The target is a DUF416 family protein from Chitinophagaceae.

Target sequence: MPLLYATYKEEIKPLVEKLPEEKLLFAAVWTADYLDRQYGIYFNHIGHKEERDVLQNAIAFLWNVVDDAAAINLTEQRRHLKLVRNIDIDNLDFAIPDQCGILKIMEATESALVFVKNKNVNNVVDIGWHPIEVLNSVKDSVIPWYETPPNYEIDDPFFKEELTAQMRLYSFLNSNEPVSSAEKKIFRL

Starting nanobody, numbered sequentially along the chain: QVQLVESGGGLVQAGDSLRVSCAGSGFEYLPSLWGWFRQAPGKEREFVASIKSFGRKNYADSVRGRFTISRDNAESMMYLQMNSLKPEDTAVYYCAATEEYPSFSSSPEKYDYWGQGTQVTVSS

This is the structural model for those sequences.
Amino acid sequence: MPLLYATYKEEIKPLVEKLPEEKLLFAAVWTADYLDRQYGIYFNHIGHKEERDVLQNAIAFLWNVVDDAAAINLTEQRRHLKLVRNIDIDNLDFAIPDQCGILKIMEATESALVFVKNKNVNNVVDIGWHPIEVLNSVKDSVIPWYETPPNYEIDDPFFKEELTAQMRLYSFLNSNEPVSSAEKKIFRL
Amino acid sequence: QVQLVESGGGLVQAGDSLRVSCAGSGFEYLPSLWGWFRQAPGKEREFVASIKSFGRKNYADSVRGRFTISRDNAESMMYLQMNSLKPEDTAVYYCAATEEYPSFSSSPEKYDYWGQGTQVTVSS
Repeated sequence: MPLLYATYKEEIKPLVEKLPEEKLLFAAVWTADYLDRQYGIYFNHIGHKEERDVLQNAIAFLWNVVDDAAAINLTEQRRHLKLVRNIDIDNLDFAIPDQCGILKIMEATESALVFVKNKNVNNVVDIGWHPIEVLNSVKDSVIPWYETPPNYEIDDPFFKEELTAQMRLYSFLNSNEPVSSAEKKIFRL
Repeated sequence: QVQLVESGGGLVQAGDSLRVSCAGSGFEYLPSLWGWFRQAPGKEREFVASIKSFGRKNYADSVRGRFTISRDNAESMMYLQMNSLKPEDTAVYYCAATEEYPSFSSSPEKYDYWGQGTQVTVSS
């Protein structure tokens, strides 16, 4: 059975639809922060540390919103979103897994900033797909150029660690415990 | 107060190239997604190409390999380079953009802002 975004979405969306907005935001920011910790160094390797700084500043702002949702600052949200969207890195090759990771940091951070304003649960589901998409690029990168990459199943052992981490996150968020940036380390940050 | 203004349309012969441009102004953030659509007489508006934040691109099958979308964030411009034009490419070409939708879409309803269009006519 192929691994399809639609199949992933069908399994994840019921888990996230029941969450209140502050826990949805936590999941989105946690994912962007995780992607930066895993792949952010590659900005430095390609000479784009300043762009990484823009993303890290946006992620720090997002953690502040998690910690004080009653004082959401939409002026700051607008400022960070504009800076993130102004990132323009020429000559990226997204077939290279490290550079796919860079793209997914940017896309996850952009989507989390948009979620602060629009509160769309699908943004959170879409953000959760990004780490899996990087893992797909790793699997695809070792396939000879003359072969078609297979469709991977959602329960493939290669993806199981990521899916387990996401399920553990949603189980925690579905509890009565409050959330803040202090809890991010529970989930591999 | 967002404005999109297309330019560069015209009459060309089959096999020619043409470049159309879209100048954007008044954006709050910058677009997450720019798109080109076209509408021939008596037909529904159809997707041509789109470009996302950070530079990823998507094309309709009918234009893939012949058309190239690009953008210039500093000038708030989007472009469509159209090569190997066919009479079937004759249409009004519309530029579109959204600041809110973070994913690709070929659906016109996902775009918040539209230009007035520029006519491209390809004679045989």

All structures and changes in binding described here are computed by a model, not measured.

The first candidate makes S53T, R56L and K110R in the binder, and computed binding goes down sharply. In CDR2, T53 keeps serine's hydrogen bond to target E110 and adds packing against target R85 and E110. L56 still lies against target F94 and L103, but gives up arginine's salt bridges to target E107 and E133. That loss may matter in this setting, though it is not tested alone. Binder position 110, in CDR3, has no lasting contact either way.

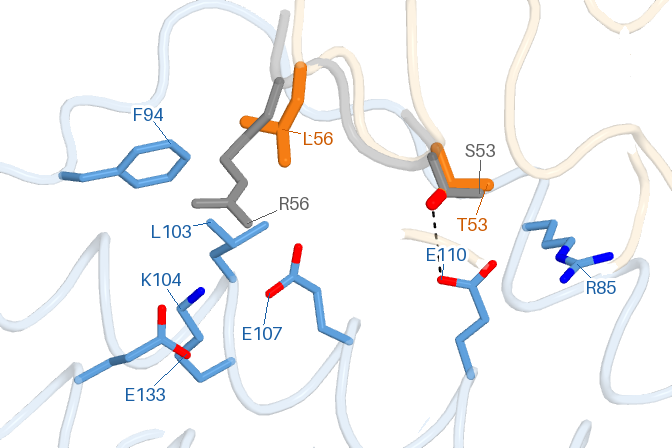
R56L and S53T, with old side chains in gray, new ones in orange, and target residues including F94, E107 and E110 in blue. Only one of the repeated predictions is pictured each time, with dashes for its possible hydrogen bonds; the description keeps to bonds found in a majority of the models.

With G55N, E100D and P108E on the starting design, computed binding is essentially unchanged. Binder N55 in CDR2 gains a hydrogen bond to target D88. In CDR3, the shorter acid at 100 trades glancing contact with target V114, K117 and N118 for a brush with R85, while position 108 stays clear of the interface. None of these substitutions is kept.

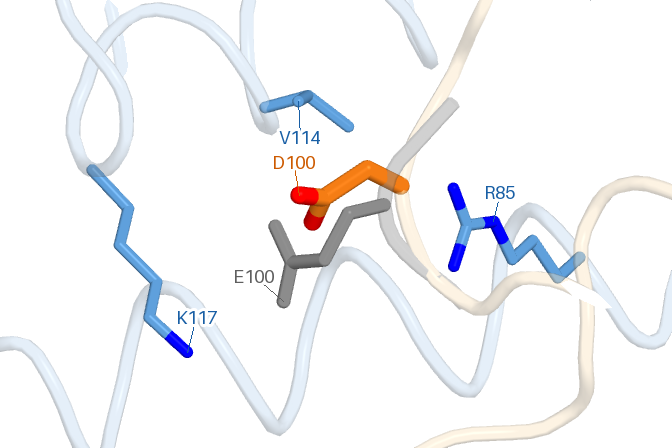
E100D, with target R85, V114 and K117.

E28Y, Y29R and R56T send computed binding far down. In CDR1, they remove an acid paired with target R78 and K117 and put arginine where tyrosine rested on target R78 and L81, plausibly a poor match for this basic patch. Threonine also cannot form the salt bridges of binder R56. The candidate has no reliable placement, so its contacts are unknown.

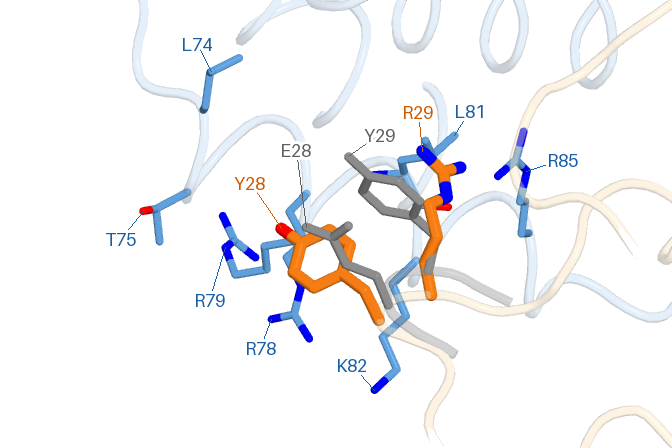
Y29R and E28Y laid onto the earlier design's pose, with target R78, L81, K82 and R85.

The next candidate combines S32L, F54Y and R56E, and computed binding goes down steeply. Binder F54 normally sits among target V84, I87, L103 and M106, where an added hydroxyl could be costly to bury. Glutamate at 56 would face the target acids E107 and E133, and leucine enlarges a CDR1 residue that only grazed target R85 and E110. These remain inferences, since the binder's position is uncertain.

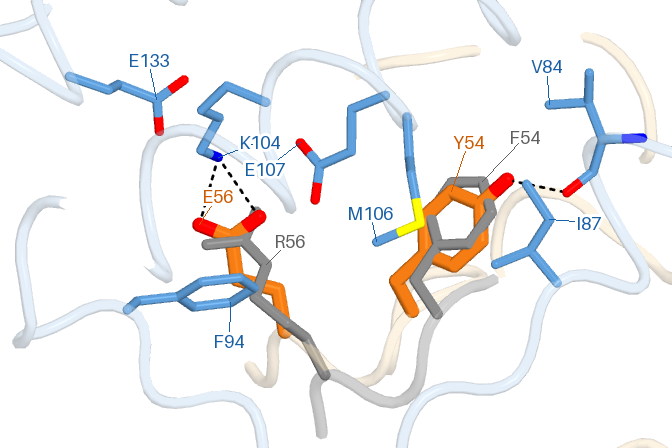
F54Y and R56E, with target V84, I87, M106, E107 and E133.

Under Y29M, S53D and R56L, computed binding goes down by a wide margin. No dependable pose emerges, but methionine cannot reproduce tyrosine's hydroxyl bond to target K117, and aspartate would turn a hydrogen-bond partner of target E110 into a like charge. The charge at binder 56 disappears too, so the causes cannot be separated.

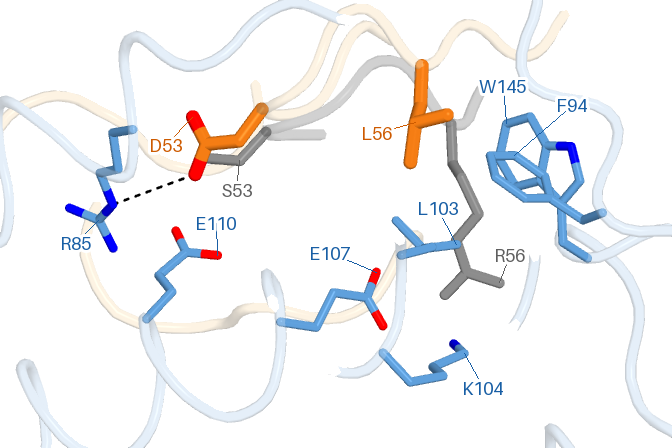
R56L and S53D, with target R85, F94, L103, E107 and E110.

L30T, S53Q and R56L also take computed binding far down. Threonine offers less nonpolar surface than the CDR1 leucine that leaned on target R85 and N86, and glutamine may be too long for serine's place beside target E110. Leucine at 56 again forgoes the salt bridges. The modelled complex is too uncertain to show which matters.

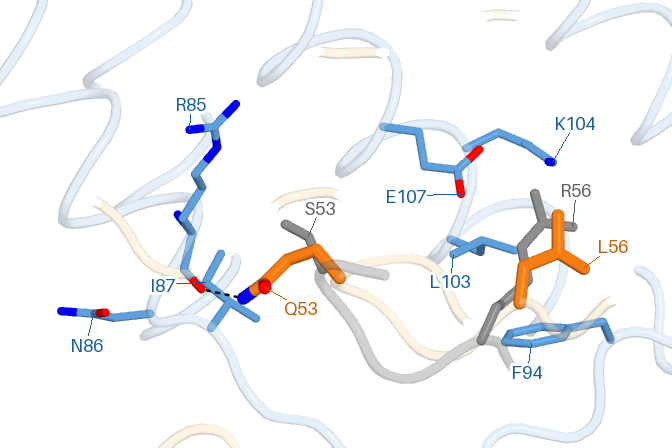
R56L and S53Q, with target R85, N86, I87, F94 and L103.

For K52Q, F54W and P102S, computed binding goes down heavily. Glutamine removes the CDR2 charge paired with target E107, and tryptophan may be too bulky for the space phenylalanine fills near target V84, I87 and M106. The CDR3 proline only skimmed target S111 and N123. The new contacts cannot be read with confidence.

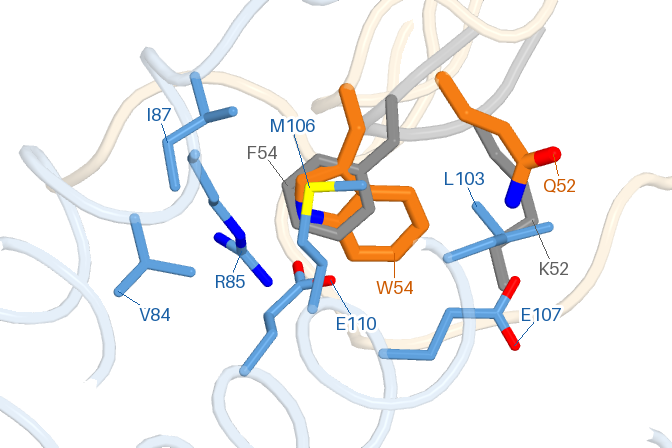
F54W and K52Q, with target V84, I87, M106, E107 and E110.

A candidate carrying P31Y, S32L and R56H sees computed binding go down sharply. The CDR1 substitutions put large side chains where small ones lightly met target R85, which could crowd the interface or reshape the loop. Histidine is shorter than arginine and mostly neutral, an unlikely stand-in opposite target E107 and E133. No trustworthy pose is available to check either idea.

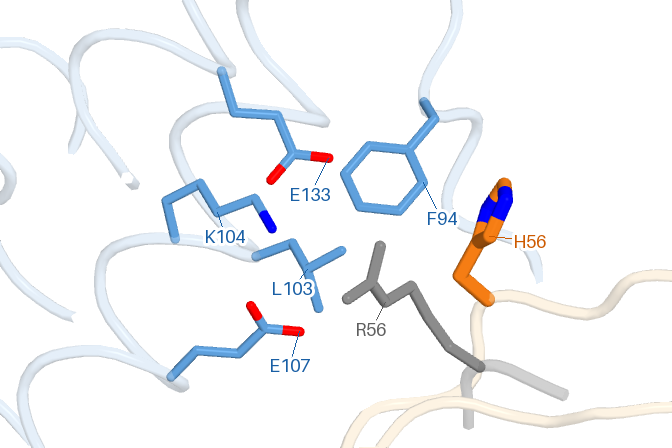
R56H, with target F94, L103, K104, E107 and E133.

L30I, K52R and R56K bring computed binding down a long way. Each preserves chemical class: a hydrophobe where leucine met target R85 and N86, and positive charges where the binder paired with target E107. Altered branching or reach may matter, but the candidate cannot be placed reliably and the old contacts do not explain so large a drop.

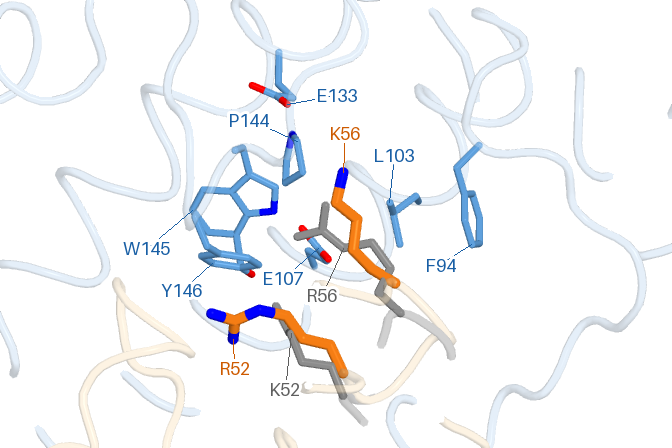
R56K and K52R, with target F94, L103, E107 and E133.

With S53T, P102S and S103Y, computed binding goes up, and this candidate replaces the starting design as the running best. Binder S103 in CDR3 scarcely reached target D126. Tyrosine packs against target D126, W129 and H130 and hydrogen-bonds to W129 and E133, a mixed aromatic and polar surface that seems suited to it. Binder T53 adds packing on target R85 and E110 while keeping its hydrogen bond, and S102 loses proline's faint contacts.

Elsewhere, binder Y29 gains a hydrogen bond to target Q77, and binder E100 bonds to target N118 and N123. The new tyrosine is a plausible contributor, but is not isolated. All three substitutions carry forward.

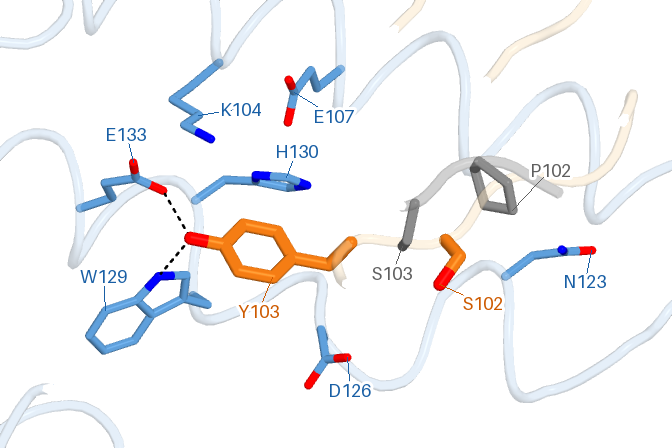
S103Y and P102S, with target N123, D126, W129, H130 and E133.

Adding R56L, Y101N and F104E drives computed binding far down from the running best. In CDR3, Y101 hydrogen-bonded to target E107, H130 and N123, whereas asparagine only packs against target E110, S111 and V114. Binder L56 makes no lasting contact, giving up target F94 and the E133 salt bridge, and E104 loses phenylalanine's light touch on target Y5 and D126. Hydrogen bonds from binder Y29 and E100 are also lost, suggesting a wider loosening.

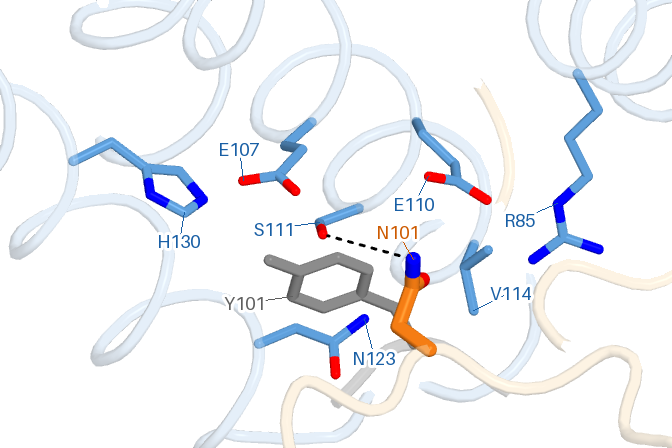
Y101N, with target E107, E110, S111, V114, N123 and H130.

L30G, Y101L and F104E move computed binding up and become part of the running best. Binder L101 lacks tyrosine's hydrogen bonds but packs against target E110, S111, V114 and N123, so nonpolar contact appears sufficient here. Binder G30 sheds side-chain packing and keeps its backbone hydrogen bond to target R85. Framework residue N73 now bonds to the backbone of target R85 and rests on target N86, perhaps because glycine leaves room.

The gain comes despite some lost CDR1 and CDR2 contacts and binder D72 approaching the like-charged target D88. F104E, again out of contact, is shared with the previous candidate and cannot alone explain their difference.

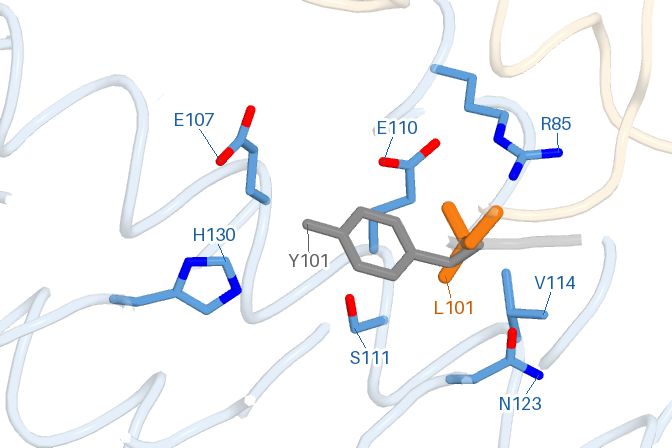
Y101L, with target E107, E110, S111, V114, N123 and H130.

Next come E28D, S32D and E100S, and computed binding goes down markedly. The shorter acid at binder 28 loses the salt bridge to target K117. Binder D32 gains one with target R85 but sits near target E110, where repulsion may offset it. Serine at 100 exchanges one marginal contact for another, and binder N73 loses its bond to the backbone of target R85.

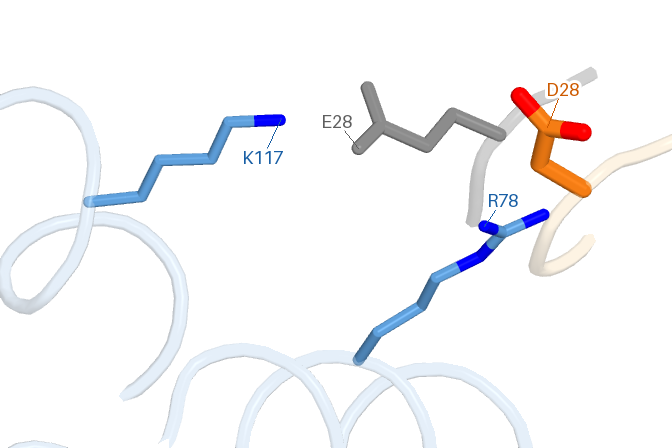
E28D, with target R78 and K117.

G55T, E99Q and Y103L push computed binding far down. The contacts do not readily explain this. Binder T55 gains a hydrogen bond to target D88, Q99 in CDR3 retains the backbone bond to target R85, and L103 packs against target D126, which tyrosine only grazes in the running best's model. One visible loss is a bond from binder N73 to the backbone of target I87.

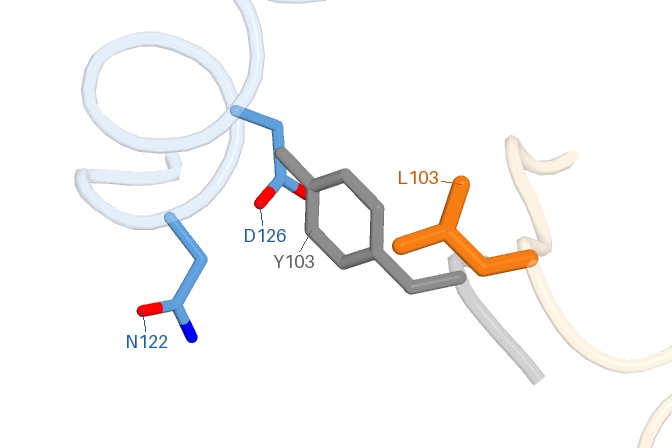
Y103L, with target N122 and D126.

When T53Y, R56F and L101M are made together, computed binding goes down steeply. The binder shifts on the target: M101 leaves the patch at target E110, S111, V114 and N123 for D126, and binder Y29 comes off target R78. Binder Y53 now bonds to the backbone of target R85 while N73 no longer does, and F56 covers target F94 and L103 without the E133 salt bridge. The added rings in CDR2 may force the shift, which a new salt bridge between binder K52 and target E107 does not offset.

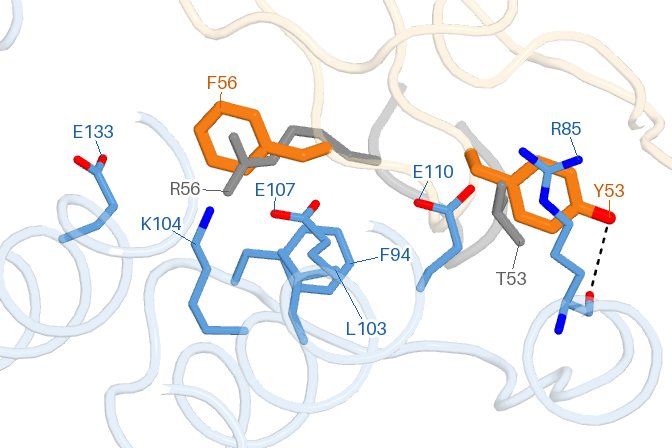
R56F and T53Y, with target R85, F94, L103, E110 and E133.

With Y29W, F54T and R56L, computed binding goes far down. Threonine probably cannot fill phenylalanine's place against target V84, M106, E107 and E110. Tryptophan adds bulk near target R78 and L81 and lacks the hydroxyl for K117, while leucine drops the pairing with target E133. The pose is too doubtful to single out a cause.

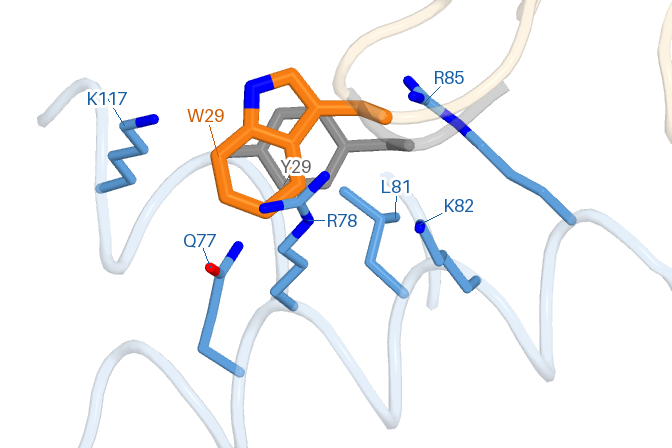
Y29W, with target R78, L81, R85 and K117.

Y29T, R56L and L101V take computed binding up, giving a new running best. Binder T29 keeps the packing on target R78 and L81 and hydrogen-bonds to R85 instead of K117. Binder V101 covers the same target residues as leucine. L56 gives up the salt bridge to target E133, but packs against both F94 and L103 and removes a positive charge from beside target K104.

Binder T53 and F54 also regain packing on target E110 and I87 respectively, and binder E100 bonds to target N118. Arginine at 56 is therefore dispensable in this background, and the earlier losses involving R56L may reflect its companion substitutions or a different surrounding interface.

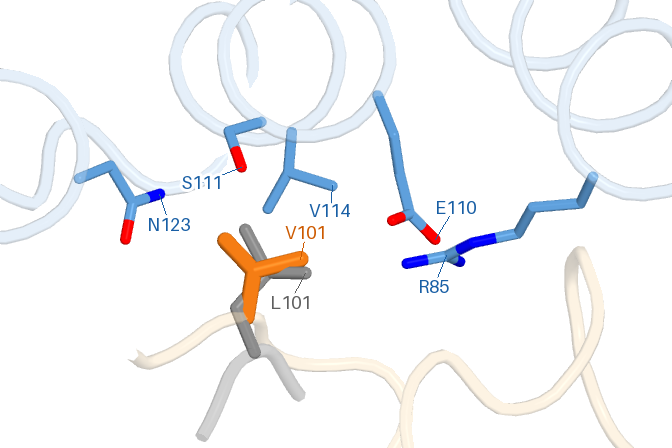
L101V, with target R85, E110, S111, V114 and N123.

This last candidate is the best overall, with computed binding far above that of the start. It carries Y29T, L30G, S53T, R56L, Y101V, P102S, S103Y and F104E, and its interface is predicted with confidence.

Final sequence: QVQLVESGGGLVQAGDSLRVSCAGSGFETGPSLWGWFRQAPGKEREFVASIKTFGLKNYADSVRGRFTISRDNAESMMYLQMNSLKPEDTAVYYCAATEEVSYESSSPEKYDYWGQGTQVTVSS

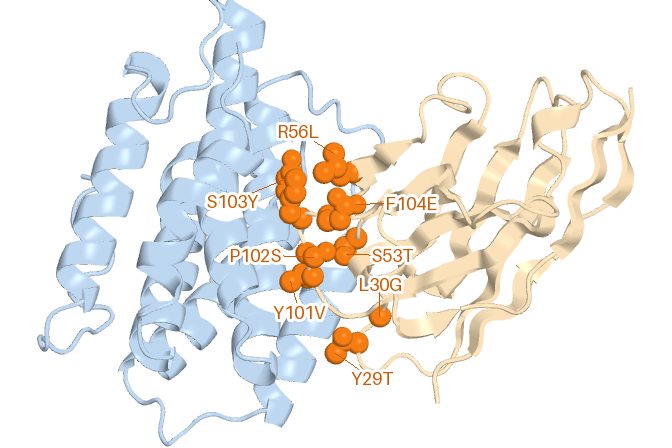
The whole final complex, with the target pale blue, the binder pale orange and side chains that differ from the start as orange spheres.

The predictions favor a nonpolar center with well-placed polar contacts around it. In CDR2, that means phenylalanine at 54 against target V84, I87 and M106, a small hydroxyl side chain at 53 for target E110, and, in the final background, leucine at 56 on target F94 and L103. In CDR3, they favor a branched hydrophobe at 101 against target S111 and V114, tyrosine at 103 near target Y5 and W129, and glutamate at 100 for target N118. In CDR1, glutamate at 28 reaches target R78 and K117, and threonine at 29 combines packing with a hydrogen bond to target R85. That arginine is a hub, also held by the binder backbone at 30 and 99 and by framework N73.

Because substitutions always come in groups, the things to avoid are less certain. The predictions disfavor candidates that replace binder F54, put a bulky or acidic residue at 53, shorten or neutralize the acid at 28, or place acids beside target E107 and E110. They also give no reason to expect better binding from an added hydrogen bond alone, as the contacts to target D88 show.